Recognition of a DUF2442 domain by a nanobody

A surface that mixes hydrocarbon, charged side chains and accessible backbone poses a double problem: a binder must cover the nonpolar groups without stranding polar ones away from water. The site considered here, on a DUF2442 domain-containing protein from Burkholderiaceae, presents such a mixture. All structures and binding changes described are computed predictions, not experimental observations.

Target sequence: MKGAAVNVHFDARFMVLDLADGRAAHFPLSQFPALASASPMEREHFAISIDKQRLYWPELQQDLSVTALLQPLDENTLH

Starting nanobody: EVQLVESGGGLVQAGGSLRLSCVASGIDVSTHVIAWYRQPPGNERDWVATIWRESITYADSVKGRFTVSRDNAKNTLYLQMNSLEPEDTATYYCWDFHYDIWGQGTLVTVSS

Modelled complex:
Amino acid sequence: MKGAAVNVHFDARFMVLDLADGRAAHFPLSQFPALASASPMEREHFAISIDKQRLYWPELQQDLSVTALLQPLDENTLH
Amino acid sequence: EVQLVESGGGLVQAGGSLRLSCVASGIDVSTHVIAWYRQPPGNERDWVATIWRESITYADSVKGRFTVSRDNAKNTLYLQMNSLEPEDTATYYCWDFHYDIWGQGTLVTVSS
Repeated sequence: MKGAAVNVHFDARFMVLDLADGRAAHFPLSQFPALASASPMEREHFAISIDKQRLYWPELQQDLSVTALLQPLDENTLH
Repeated sequence: EVQLVESGGGLVQAGGSLRLSCVASGIDVSTHVIAWYRQPPGNERDWVATIWRESITYADSVKGRFTVSRDNAKNTLYLQMNSLEPEDTATYYCWDFHYDIWGQGTLVTVSS
């Protein structure tokens, strides 16, 4: 199933992906070494594609597929 | 319709300079993540540089020699290439991240 990303934000341990249906997915920041080592400003400087399925951090050369991020999740990991 | 059109390629001697243009339509270059890539003959596309807002990043192989700039009034990106080397020979493309759209490319040949 496709989720549509509307925002990304971070806390000390997680990247949090906000979805258009109001749910949020949490991913351990350790899964993304470039983001884990980045400054808070670099982490917040990202773009979401028009179809809301791709995330890109140009300064880090990090791109992520929303579909790929969500495919292994079950309902217990979405809030 | 979203389009990106590159121009300005040609034959140049090693040590020379060339400026490429990427004219966009259907998008606003000031609000999109846009990048330059290049494809050397017989090889895969390599990332060259990316611009988004005030942030410009470069591949290590071109840093200090290539400069990206933007003219919002013309909806155009430029790639200024200085101190060109034969290894810079490639077809150069611009790419829009948001729509995942590529231009048709412009060929740069650097002779020794």

Numbering is sequential along each chain and follows no antibody scheme. Initially, the nanobody's CDR1 and CDR2 gather around target Pro58, while CDR3 lies against the target's Ala47 to Ile50 loop and Arg54 to Tyr56 strand. Each candidate carries substitutions in the nanobody and is compared with its parent, the best design so far.

The first candidate, Val33Leu, alters a CDR1 valine that rests on target Tyr56 and Pro58. It is predicted to bind far more tightly and becomes the parent. Leucine keeps both partners and reaches target Ala47, while binder His98 gains a hydrogen bond to the backbone of target Ile48. The longer side chain probably fills nonpolar space that valine leaves open.

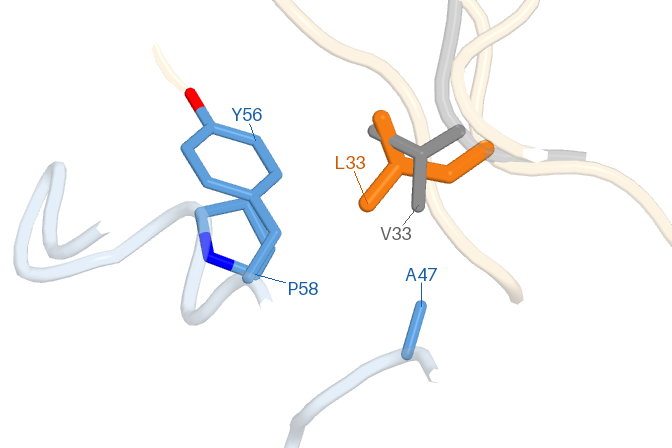
Val33Leu, with the old side chain gray, the new one orange, and target Ala47, Tyr56 and Pro58 blue. These views use one predicted model apiece and draw its polar contacts as dashes; only those that persist from model to model count as bonds in the text.

Leu33Glu puts a carboxylate where leucine meets target Ala47, Tyr56 and Pro58. This is expected to reduce affinity greatly. No reliable bound arrangement emerges, plausibly because the charge would have to shed water without finding a partner.

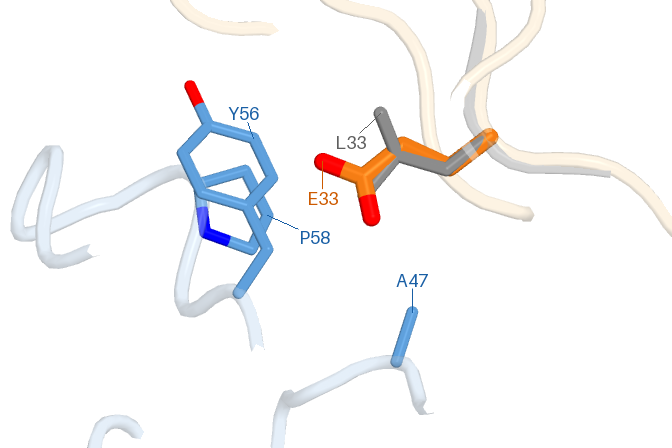
Leu33Glu, laid onto the parent's pose beside target Ala47, Tyr56 and Pro58.

In CDR2, Thr50Gln/Ser55His replaces a threonine touching target Pro58 and a serine hydrogen-bonded to target Glu59. The pair is predicted to bind much worse, and its placement is uncertain. Either larger side chain might crowd the interface, but their effects cannot be separated.

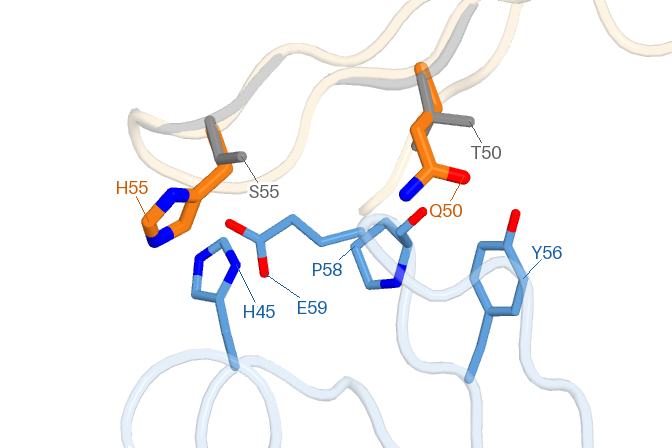
Thr50Gln/Ser55His, laid onto the parent's pose near target His45, Tyr56, Pro58 and Glu59.

His98Phe changes a CDR3 residue that hydrogen-bonds to the target backbone at Ile48 and Ile50. Predicted affinity is essentially unchanged, and the parent keeps histidine. Phenylalanine lies along target Ala47 to Ile50 and makes backbone hydrogen bonds to Ile50 and Arg54, while binder Trp95 meets target Tyr56. These contacts may merely offset the losses: the bond to Ile48, binder Leu33's contact with target Ala47, and binder Ser55's bond to target Glu59.

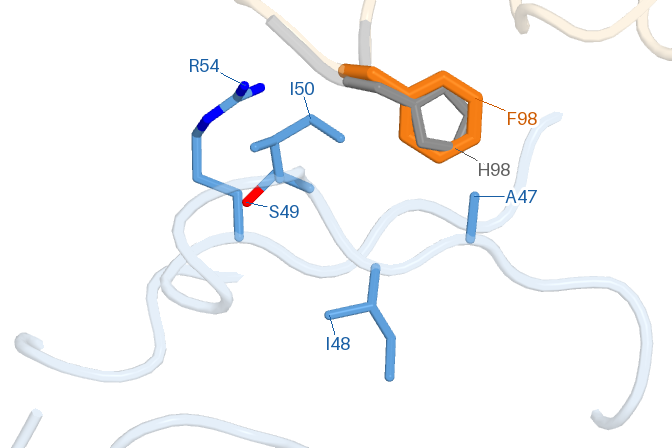
His98Phe with target Ala47, Ile48, Ser49, Ile50 and Arg54.

Leu33Gly removes the side chain covering target Ala47, Tyr56 and Pro58. Much weaker binding is predicted, with no well-defined complex. Glycine presumably leaves a gap and may also loosen CDR1.

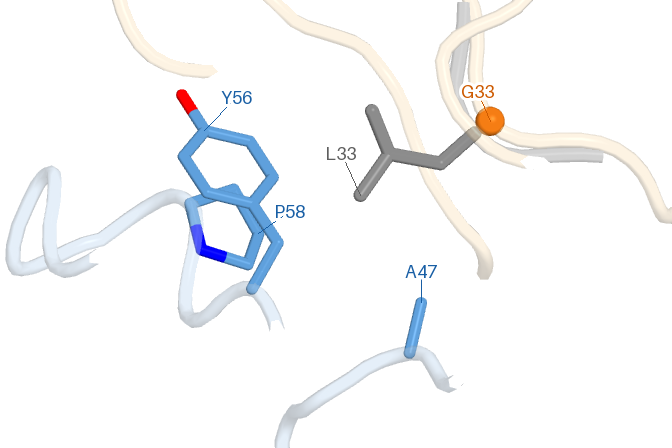
Leu33Gly, overlaid on the parent's pose with target Ala47, Tyr56 and Pro58.

Leu33Asp offers a short acidic side chain to the same target patch of Ala47, Tyr56 and Pro58. The candidate is predicted to bind far worse and cannot be placed reliably. Aspartate branches much as leucine does, which suggests that shape is insufficient without nonpolar character.

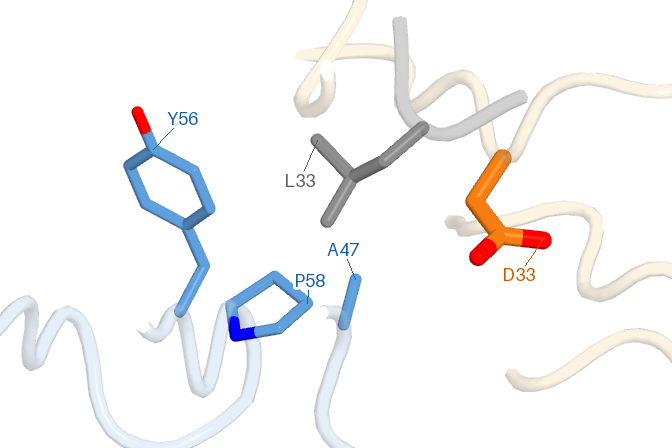
Leu33Asp with target Ala47, Tyr56 and Pro58.

Thr57Val/Phe97Leu alters a CDR2 threonine lying against target Glu59 and a CDR3 phenylalanine spanning target Ala47 to Ser49 and Arg54 to Tyr56. Together they are expected to reduce affinity sharply, leaving the bound geometry unresolved. Loss of the broad ring is a likely cause, though this pair alone cannot establish it.

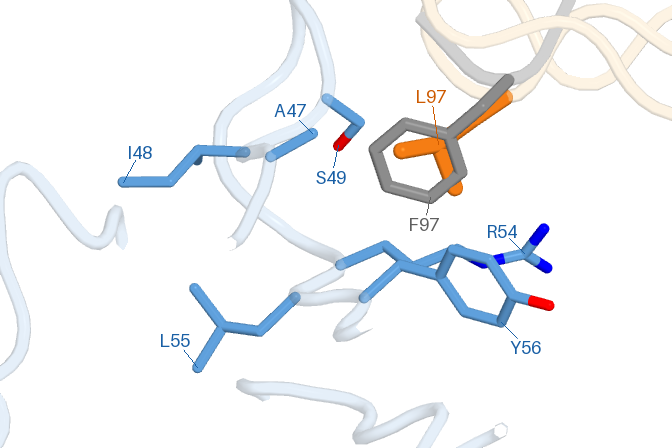
Phe97Leu with target Ala47 to Ser49 and Arg54 to Tyr56.

Leu33Phe/Tyr99Gln replaces the leucine on target Ala47, Tyr56 and Pro58, along with a CDR3 tyrosine on target Ile50. This candidate is predicted to bind much more weakly, and its contacts are uncertain. Crowding at binder position 33, lost packing at 99, or both could be responsible.

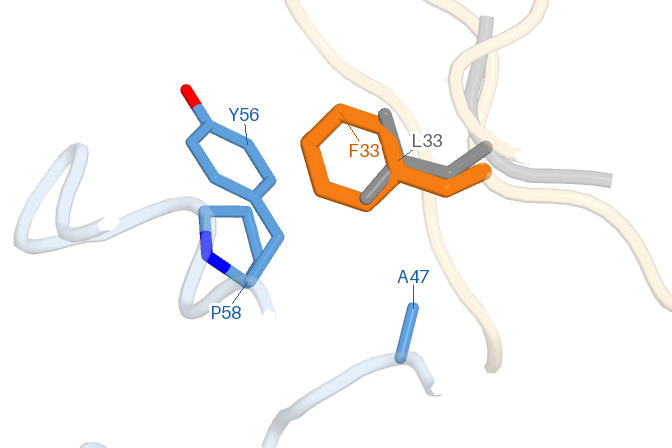
Leu33Phe with target Ala47, Tyr56 and Pro58.

Ser55Gly/Phe97Tyr removes the serine bonded to target Glu59 and adds a hydroxyl to the ring spanning the target's loop and strand. Far worse binding is predicted, without a dependable structure. The hydroxyl may fit poorly, or glycine may make CDR2 too flexible; neither effect is isolated.

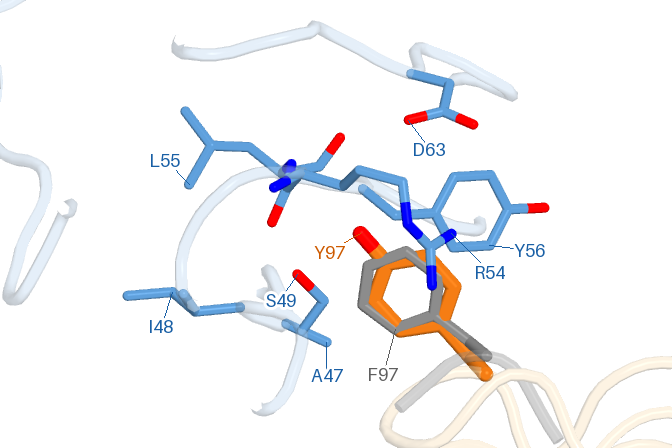
Phe97Tyr with target Ala47 to Ser49, Arg54 to Tyr56, and Asp63.

Thr57Asn exchanges the threonine against target Glu59 for a small amide. It is expected to enhance affinity and is carried forward. Asparagine still touches Glu59, while binder Ser55 loses its hydrogen bond to that residue, so the contacts do not explain the gain.

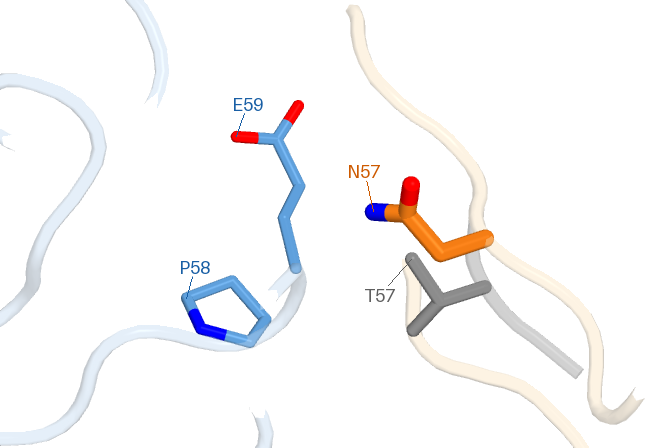
Thr57Asn with target Pro58 and Glu59.

Leu33Thr shortens the side chain on target Ala47, Tyr56 and Pro58 and gives it a hydroxyl. The candidate is predicted to bind far more weakly than its new parent, with no settled orientation. Threonine probably combines valine's short reach with a polarity ill suited to this patch.

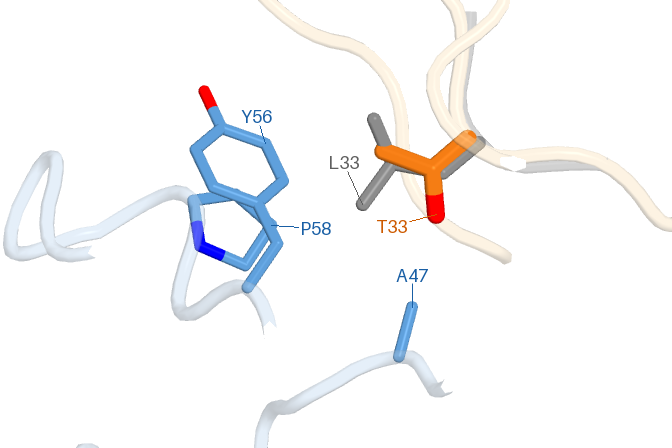
Leu33Thr with target Ala47, Tyr56 and Pro58.

Ser55Gln/Phe97Ile changes a serine that now only grazes target His45, and the ring lying across the target's loop and strand. The combination is expected to reduce affinity greatly, and no trustworthy complex results. Branched isoleucine may be a poor match for a space occupied by a flat ring, although glutamine could contribute.

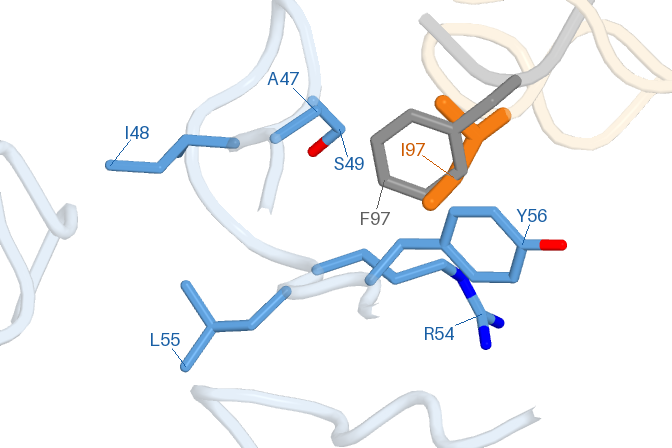
Phe97Ile with target Ala47 to Ser49 and Arg54 to Tyr56.

Phe97Asn alters only that phenylalanine, which both packs across the site and hydrogen-bonds through its backbone to target Arg54. Binding is predicted to be much worse, and new contacts cannot be assigned. A small polar amide probably cannot replace the ring's nonpolar surface.

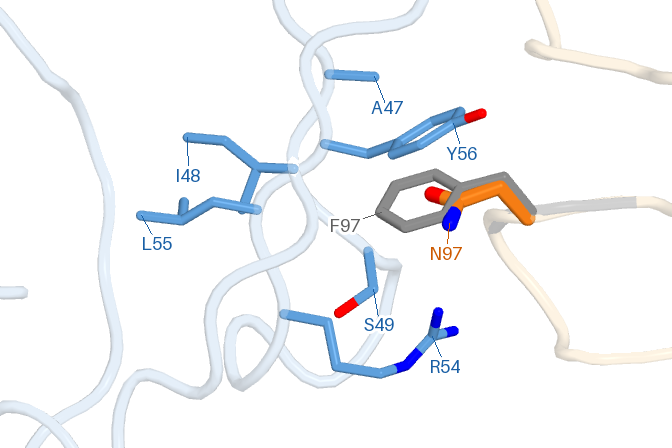
Phe97Asn, laid onto the parent's pose among target Ala47 to Ser49 and Arg54 to Tyr56.

Asp100Gln neutralizes and lengthens a CDR3 side chain resting against target Arg54. The candidate is predicted to bind far more weakly. Glutamine scarcely reaches the arginine, and binder Phe97 loses its backbone bond to it. Farther away, binder Leu33 parts from target Ala47, and binder Trp52 loses a hydrogen bond to the backbone of target Phe46. Attraction between aspartate and arginine may therefore help seat the whole nanobody.

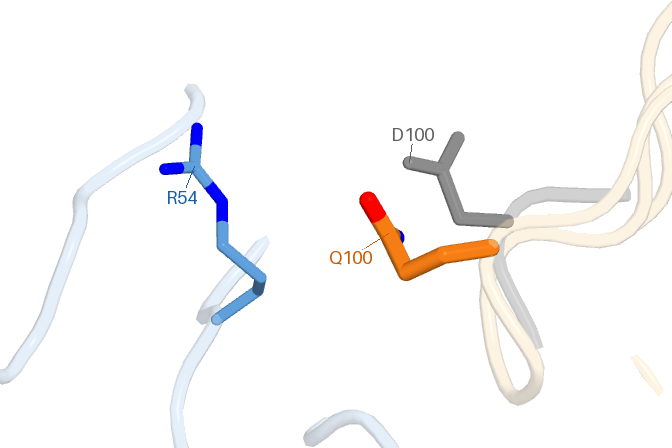
Asp100Gln with target Arg54.

Asp28Thr/Ser55Thr replaces a CDR1 aspartate that has no persistent target contact and the serine grazing target His45. The pair is predicted to bind better and becomes the parent. Thr55 now packs against His45, and binder Trp52 gains a backbone hydrogen bond to the same histidine. The added methyl group may steady CDR2, but a contribution from position 28 cannot be excluded.

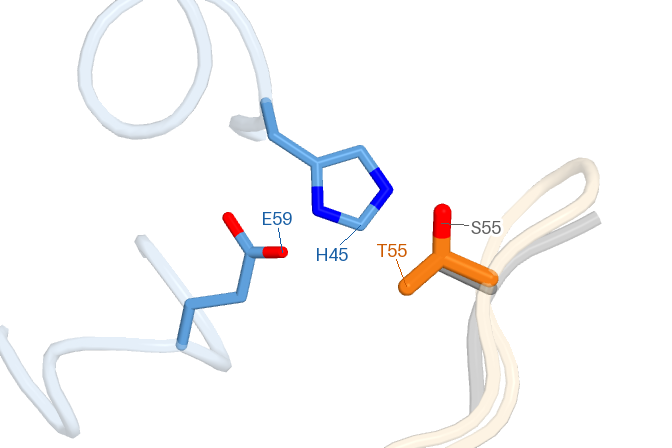
Ser55Thr with target His45 and Glu59.

Phe97Leu, now made alone, puts an aliphatic side chain where the ring meets target Ala47 to Ser49 and Arg54 to Tyr56. It is expected to reduce affinity severely, with no clear binding mode. Nonpolar character thus seems insufficient here without the ring's size and flatness.

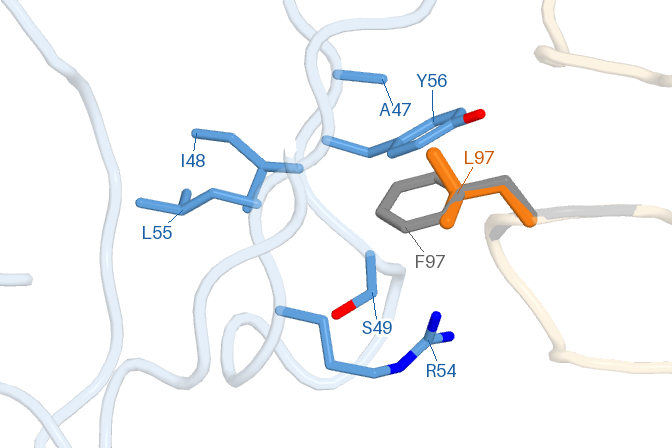
Phe97Leu, overlaid on the parent's pose with target Ala47 to Ser49 and Arg54 to Tyr56.

Asn57Lys introduces a positive charge where asparagine, in this parent, only brushes target Glu59. The candidate is predicted to bind more weakly. Lysine lies against the glutamate, but no salt bridge appears, so the contact may not repay the cost of restraining and partly dehydrating a long charged chain.

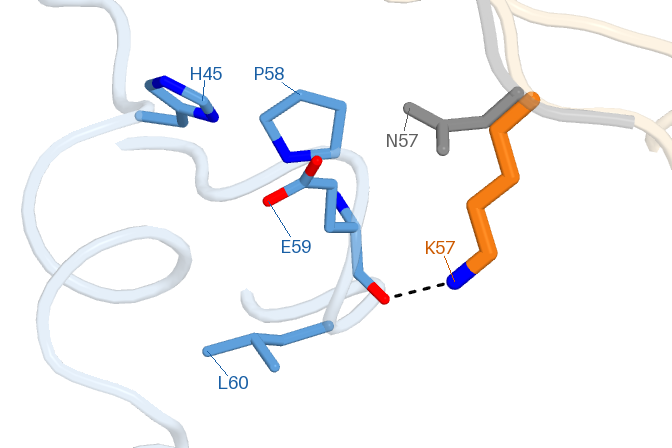
Asn57Lys with target His45, Pro58, Glu59 and Leu60.

Tyr99Ala removes the ring resting on target Ile50. Worse binding is predicted, and tyrosine stays. Alanine makes only glancing contact with target Ile50 and Arg54, and binder His98 loses its bond to the backbone of target Ile48. The tyrosine probably both covers Ile50 and helps position its own neighbor.

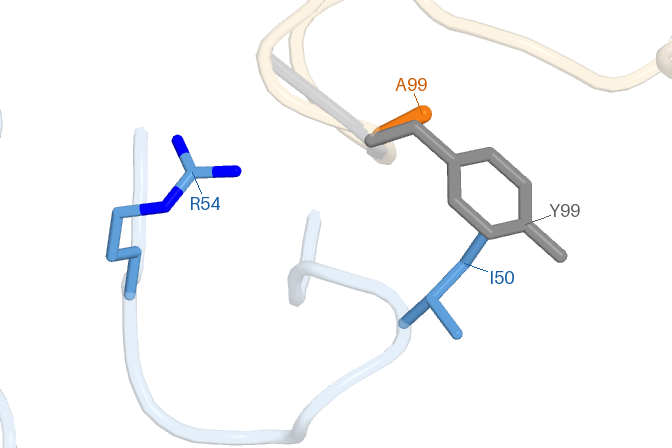
Tyr99Ala with target Ile50 and Arg54.

The best design overall is Asp28Thr/Val33Leu/Ser55Thr/Thr57Asn. It is predicted to bind far more tightly than the starting nanobody, and its interface is modelled with confidence.

Final nanobody: EVQLVESGGGLVQAGGSLRLSCVASGITVSTHLIAWYRQPPGNERDWVATIWRETINYADSVKGRFTVSRDNAKNTLYLQMNSLEPEDTATYYCWDFHYDIWGQGTLVTVSS

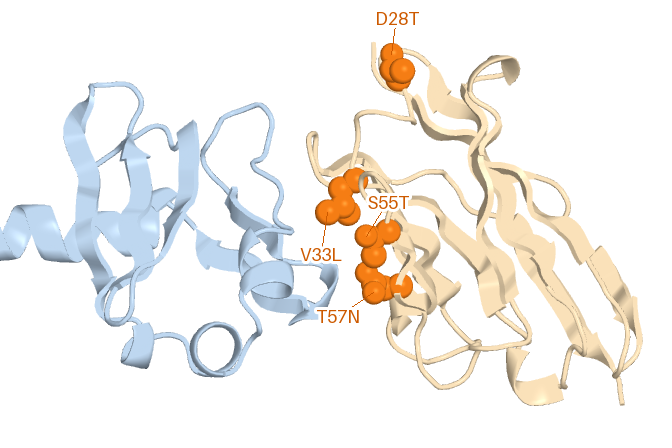
The final complex, with the target pale blue, the binder pale orange, and side chains that differ from the start as orange spheres.

For this target, the predictions favor a closely fitted nonpolar center: binder Leu33 over target Ala47, Tyr56 and Pro58, and binder Phe97 across the loop and strand. Beside it, they favor an acidic Asp100 against target Arg54 and the ring of Tyr99 on target Ile50. Binder position 98 accepts histidine or phenylalanine, both of which preserve backbone pairing with target Ile50. Binder Trp52 covers target His45 to Ala47 and Pro58, although no substitution tests its importance.

At the CDR2 edge, the predictions favor compact polar residues: asparagine at 57 and threonine at 55, the latter assessed only together with Thr28. They disfavor shorter or acidic residues at binder position 33, loss of the ring at 97 or 99, lysine at 57, and glutamine in place of the charge at 100.